Student: How does a binder grip a surface that mixes acidic side chains, hydrophobic patches and exposed backbone? That is the problem posed by this site on glycine cleavage system H protein 1.

The target is: MSELRFTEDHEWLRVEADGSVTVGITAYAQNALGDVVFVQLPELQQYEKGNEASTVESVKAASGVYMPLTGEVVEVNGQLEDSPELVNEDPMGEGWFFRFIPADAEAVTALLDQDAYDRLLKANDDA

The starting nanobody is: EVQLVESGGGVVQPGGSLRLSCAASGFTFRYAIMYWYRQAAGIERELIASIDRAGDTDYVDSVKGRFTISRDNSENTMYLQMNSLRAEDTGLYYCAKSKFFGRRFTYRQTDPIDVWGQGTLVTVSS

Modelled complex:
């Protein structure tokens, strides 16, 4: 089972066996958004780190999903167009957003690991 | 403990300027979504400006172009530069920390606030 990586913007990353990276939003992020009603998935193209790759809209809020590393999006989870609630129901599984090929495969190791992300959540929720 | 302490309020003439500060402690400031709210007498607090961890900002129309929110992560301090002040800007100004951190959301409802500061009074009068 590959190690998950995280961003400070609440994206998770999973490196797949073929070297592609699957991206979604964390359980924390889907809880903050509330009931998701619409997802705009990215185009299959190159994105720079920090570009808004996707948009998520809920009944109470909207947010961007930002490209965690520079790379090329090669696949999207088309199920989210018809079933956006998967983001709430299974954020770390069936609720994935897109898959990309990073320009620098080693850049993934600079992102937050699970322990670092958990410490970040704790430091900002209940001090 | 999480604390927010505002300063910089005072009395100023219309057209004048003030700079508010919000000193933060007890949390990882650089990741926080931070707000300025204001409250005029007899009115509920209103959100006037926001800034997220990436430095992206948003403002209500009534202050856009006159107020600038900024942050200094090395000093754990948020600022509100208020220029071209008007009588309707009079009120208590609060800094606030969102319950959520990272990038700012575009809310259809009020964002949950984790911590409020004590407020600093701004009076705009001739």
């Amino acid at each position: 089972m590959s190690e998950l990586r995280f961003t400070e913007d609440h994206e998770w990353l999973r490196v797949e066996a073929d070297g592609s990276v699957t991206v979604g939003i964390t359980a924390y992020a889907q809880n903050a958004l509330g009931d998701v009603v619409f997802v705009q998935l990215p185009e299959l193209q190159q994105y720079e780190k920090g570009n808004e790759a996707s948009t998520v809209e809920s009944v109470k809020a909207a947010s961007g999903v930002y490209m965690p590393l520079t790379g090329e999006v090669v696949e999207v989870n088309g199920q989210l167009e018809d079933s956006p609630e998967l983001v709430n129901e299974d954020p770390m599984g069936e609720g994935w957003f897109f898959r990309f090929i990073p320009a620098d495969a080693e850049a993934v190791t600079a992102l937050l690991d699970q322990d670092a992300y958990d410490r970040l959540l704790k430091a900002n929720d209940d001090a | 403990e999480v604390q927010l302490v505002e300063s910089g309020g005072g009395v100023v003439q219309p057209g004048g300027s003030l700079r508010l500060s919000c000193a933060a402690s007890g949390f990882t400031f650089r990741y926080a979504i931070m707000y300025w709210y204001r409250q005029a007498a007899g009115i509920e607090r209103e959100l006037i400006a926001s800034i997220d961890r990436a430095g992206d900002t948003d403002y209500v129309d009534s202050v856009k172009g006159r107020f600038t929110i900024s942050r200094d992560n090395s000093e754990n301090t948020m600022y509100l530069q208020m220029n071209s002040l008007r009588a309707e800007d009079t009120g208590l100004y609060y800094c606030a920390k969102s319950k959520f951190f990272g990038r700012r959301f575009t809310y259809r409802q009020t964002d949950p606030i984790d911590v409020w500061g004590q407020g600093t009074l701004v009076t705009v009068s001739s």

Tutor: The structures and binding effects here are a model's presumably reasonable guesses, not measurements. Numbering is sequential along each chain, not by an antibody scheme, and each step mutates the running best binder.

Student: Binder Phe27 has no steady target contact, while Phe100 in CDR3 rests against target Tyr28 and Ala32. Is Phe27Ile+Phe100Ser likely to hurt?

Tutor: Yes, predicted binding falls sharply, and no reliable pose emerges. Losing the Phe100 ring is a plausible cause, but Phe27Ile could also disturb CDR1.

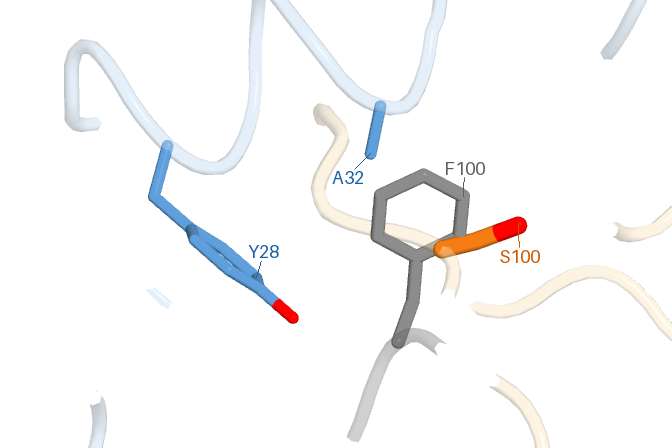
Phe100Ser, old side chain gray and new orange, with target Tyr28 and Ala32 in blue. Throughout, dashed lines are the polar contacts of just the one model drawn; the text follows the consensus of the predictions, so the two can differ.

Student: Lys97 grazes target Asn124; Arg103 lies against target Tyr66 and salt-bridges Asp9. Should I prioritize Lys97Glu+Arg103Gly?

Tutor: No, expected binding is far weaker, with the binder's placement uncertain. Both mutations make it more negative, which probably suits this acidic site poorly.

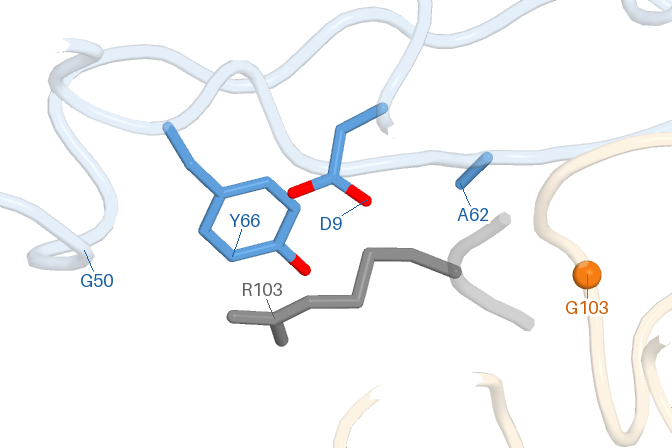
Arg103Gly with target Asp9 and Tyr66.

Student: Arg104 has no steady partner on the target. Should I expect Arg104Gly to boost binding?

Tutor: No, expect a decline. The pose is unreliable, and the contacts don't explain why; glycine may make CDR3 too flexible.

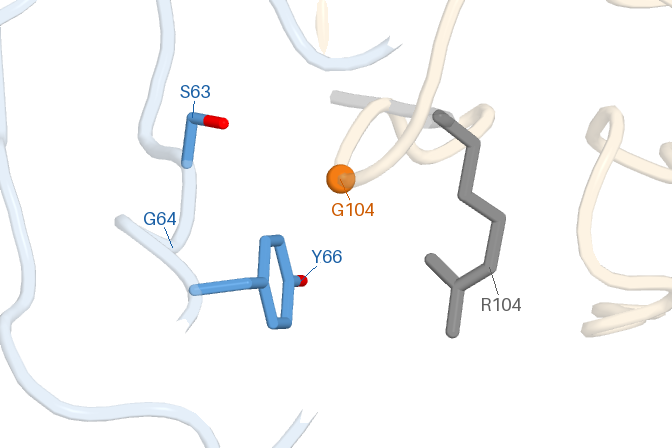
Arg104Gly with target Ser63, Gly64 and Tyr66.

Student: Lys99 only brushes target Tyr28 and Asp125. Is Lys99Ile likely to do harm?

Tutor: Yes, a large loss is predicted, without a dependable pose. Such light contacts hardly account for it, though lysine's charge or its effect on loop shape may matter.

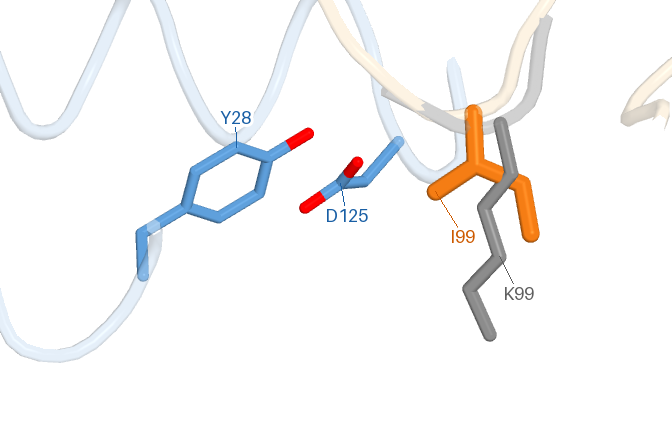
Lys99Ile with target Tyr28 and Asp125.

Student: Asp114, late in CDR3, makes no lasting target contact. Does Asp114Thr deserve priority?

Tutor: Yes, predicted binding rises, and this becomes the running best. Thr114 touches target Asp126 and hydrogen-bonds to it. Removing a negative charge near that carboxylate probably relieves repulsion.

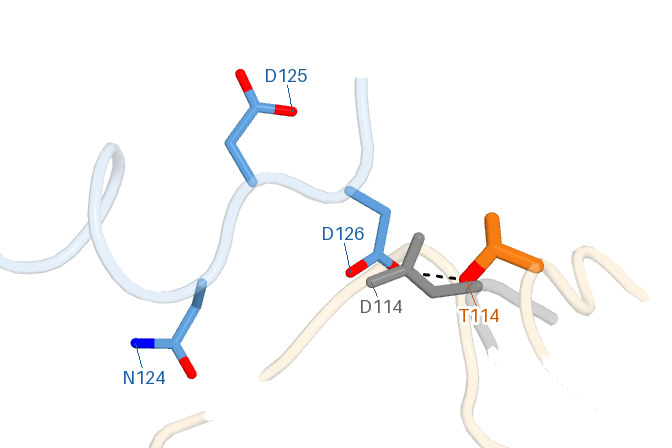
Asp114Thr with target Asn124, Asp125 and Asp126.

Student: Arg103 still meets target Asp9 and Tyr66. Should I expect a boost from Arg103Asn?

Tutor: No, expect a steep decline. The modelled complex is unsettled, probably because short, neutral asparagine cannot replace the salt bridge to Asp9.

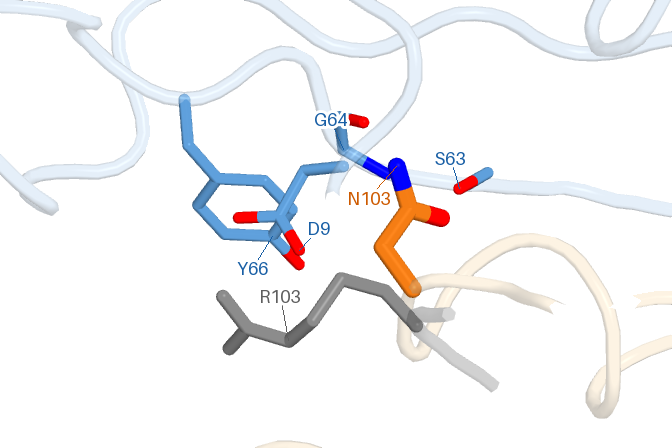
Arg103Asn with target Asp9 and Tyr66.

Student: Tyr107 leans on target Lys60 and Ala61. Would Tyr107Lys hurt the interaction?

Tutor: Yes, badly, according to the prediction, which offers no trustworthy pose. Lysine gives up the ring's packing and may repel target Lys60, so added positive charge is not favored everywhere.

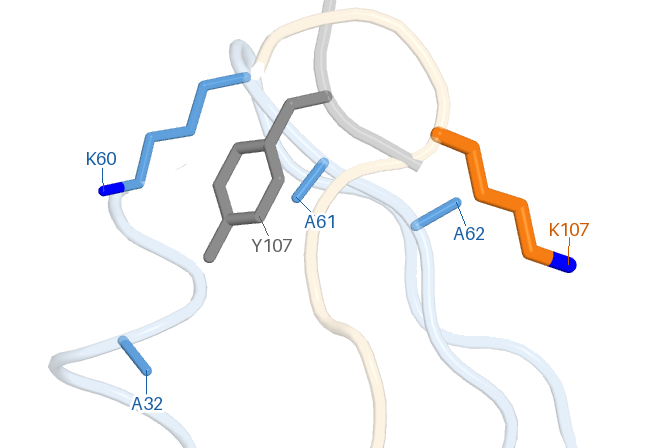
Tyr107Lys with target Lys60 and Ala61.

Student: Thr114 hydrogen-bonds to target Asp126. Should I prioritize Thr114Ala?

Tutor: There is no particular reason to; computed binding is about the same, and Thr114 stays. Alanine makes no steady contact, which suggests the earlier gain owes more to removing aspartate than to the hydrogen bond.

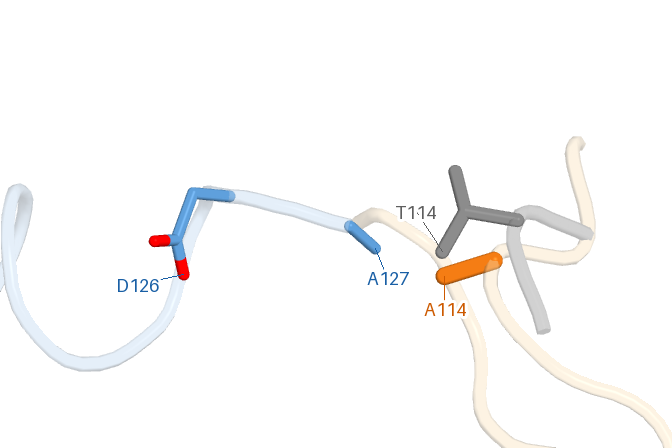
Thr114Ala with target Asp126 and Ala127.

Student: Phe105 sits against target Ala32, Leu33 and Ser63. Is a boost likely from Phe105Trp?

Tutor: No, expect weaker binding. Tryptophan keeps those contacts and even adds a hydrogen bond to Ser63, so the contacts don't explain the loss. Perhaps the larger ring fits less comfortably.

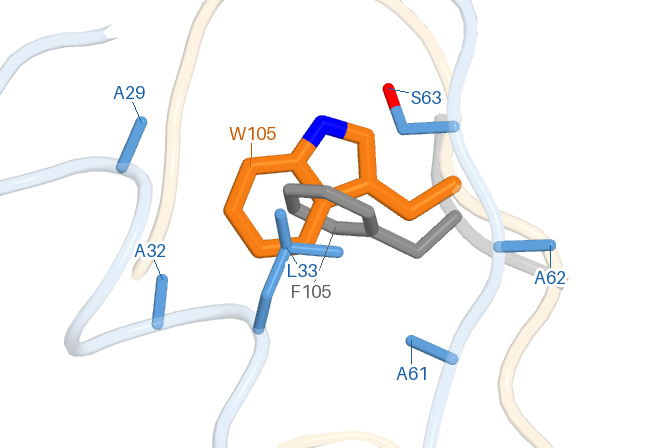
Phe105Trp with target Ala32, Leu33 and Ser63.

Student: Arg53 in CDR2 touches target Glu8 and salt-bridges Asp9. Is Arg53Asp likely to hurt?

Tutor: Yes, predicted binding drops greatly, and the binder has no clear placement. Aspartate would face two carboxylates, presumably turning attraction into repulsion.

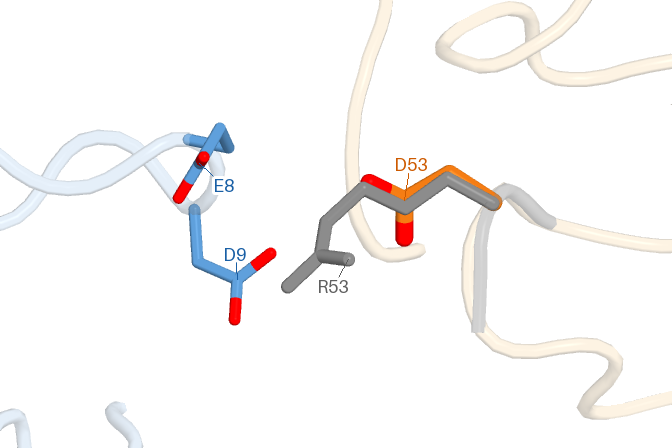
Arg53Asp with target Glu8 and Asp9.

Student: Phe101 nestles among target His10, Tyr28, Leu120, Leu121 and Asn124, with backbone hydrogen bonds to the first two. Arg53 pairs with target Asp9. Should I prioritize Arg53Lys+Phe101Leu?

Tutor: No, modelled binding is much poorer and the pose doubtful. Leucine may underfill that pocket, or lysine may lack arginine's reach; this step cannot separate them.

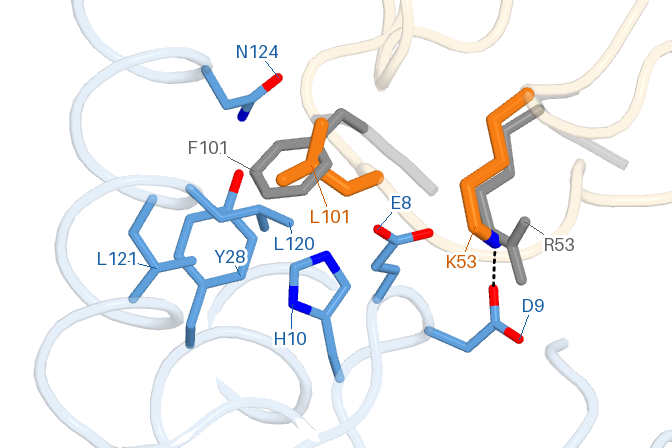
Arg53Lys+Phe101Leu with target Asp9, His10, Tyr28 and Leu120.

Student: Arg53 and Arg103 both salt-bridge target Asp9. Should Arg53Lys+Arg103Asn boost binding?

Tutor: No, expect a large decline, with no convincing pose. Arg103Asn alone does comparable damage, so this says little about lysine at position 53.

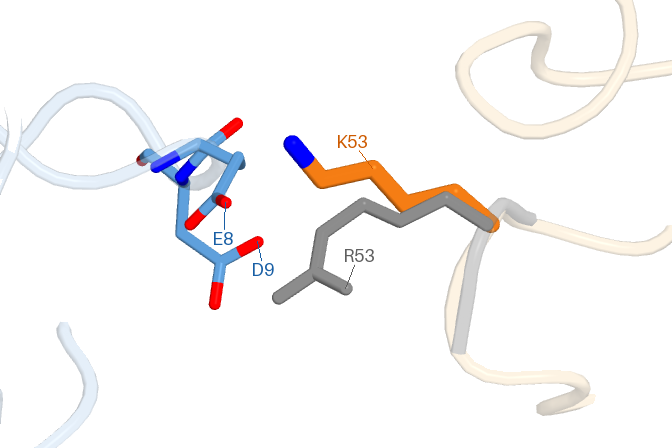
Arg53Lys with target Glu8 and Asp9.

Student: Tyr31 in CDR1 contacts target Glu8 and Leu120, and Arg104 now skims target Ser63. Would Tyr31Thr+Arg104Ile hurt?

Tutor: Yes, the predicted loss is severe and the geometry uncertain. Arg104Gly also fares poorly, which casts suspicion on losing that arginine, but Tyr31Thr may contribute.

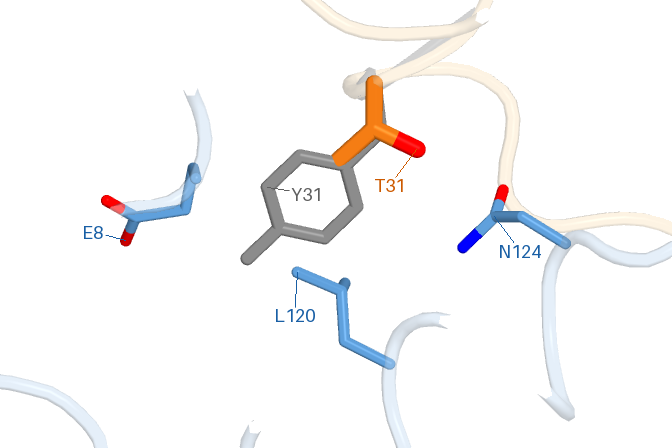
Tyr31Thr with target Glu8, Leu120 and Asn124.

Student: Tyr31 still lies against target Glu8 and Leu120, while Gln109 has no steady contact. Should I prioritize Tyr31Ala+Gln109Ser?

Tutor: Yes, predicted binding rises greatly, making this the running best. Ala31 just grazes target Asn124, and Ser109 has no steady partner. The gains appear elsewhere: binder Phe100 reaches target His10 and Ala29, and binder Arg104 salt-bridges target Glu52. Less bulk may let CDR3 settle closer, though neither mutation can take the credit alone.

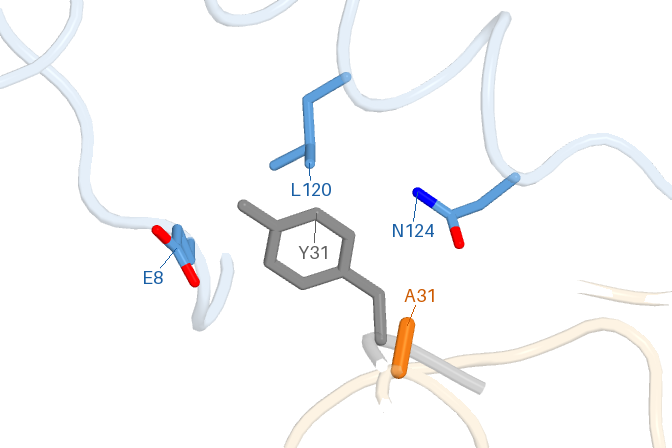
Tyr31Ala with target Glu8, Leu120 and Asn124.

Student: Arg53 now salt-bridges target Glu8 and Asp9. Arg108 salt-bridges target Glu57, hydrogen-bonds to the backbone of Ser58 and Lys60, and rests on Lys60 and Ala61. Is Arg53Leu+Arg108Tyr likely to hurt?

Tutor: Yes, computed binding is far weaker, with no reliable arrangement. Neither replacement is charged, so the likely cause is losing salt bridges at two separate acidic patches.

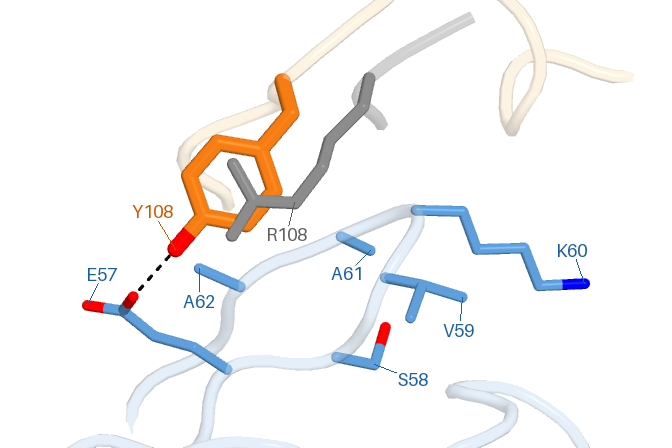
Arg108Tyr with target Glu57, Ser58, Lys60 and Ala61.

Student: Phe100 covers target His10, Tyr28, Ala29 and Ala32, and Phe101 keeps its pocket by target Leu120 and Leu121. Should I expect a boost from Phe100Tyr+Phe101Leu?

Tutor: No, expect a sharp decline. The pose is again uncertain. Both variants containing Phe101Leu fare badly, hinting that the pocket prefers a ring, but tyrosine's hydroxyl could also be hard to bury.

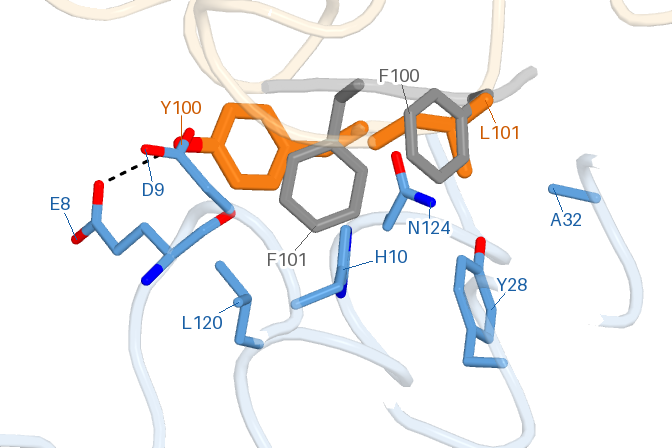
Phe100Tyr+Phe101Leu with target His10, Tyr28, Ala32 and Leu120.

Student: Which design is best overall?

Tutor: The one carrying Tyr31Ala+Gln109Ser+Asp114Thr. It is predicted to bind far better than the start, with moderate confidence in its interface.

Its sequence is: EVQLVESGGGVVQPGGSLRLSCAASGFTFRAAIMYWYRQAAGIERELIASIDRAGDTDYVDSVKGRFTISRDNSENTMYLQMNSLRAEDTGLYYCAKSKFFGRRFTYRSTDPITVWGQGTLVTVSS

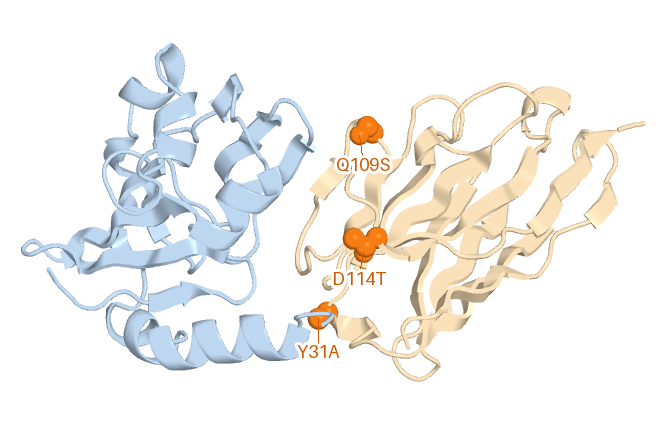
The final complex, target pale blue and binder pale orange, with side chains that differ from the start as orange spheres.

Student: What does this target want from a binder?

Tutor: The predictions favor an aromatic CDR3 core flanked by arginines. Binder Phe100 and Phe101 cover the region around target His10 and Tyr28, although neither is mutated alone. Binder Phe105 meets target Ala32 and Leu33, and binder Tyr107 meets target Ala61.

Around that core, binder Arg53 pairs with target Glu8 and Asp9, Arg103 with target Asp9, Arg104 with target Glu52, Arg108 with target Glu57, and Lys97 with target Asp126. The binder's backbone at Thr106 and Arg108 hydrogen-bonds to the target's at Ala62 and Lys60.

The predictions also favor a neutral residue at binder position 114, and alanine at 31 together with serine at 109. They argue against placing acids opposite the target's carboxylates, stripping the arginines or Lys99, enlarging Phe105, or putting lysine at 107. Even a CDR3 residue with little visible contact may be costly to replace.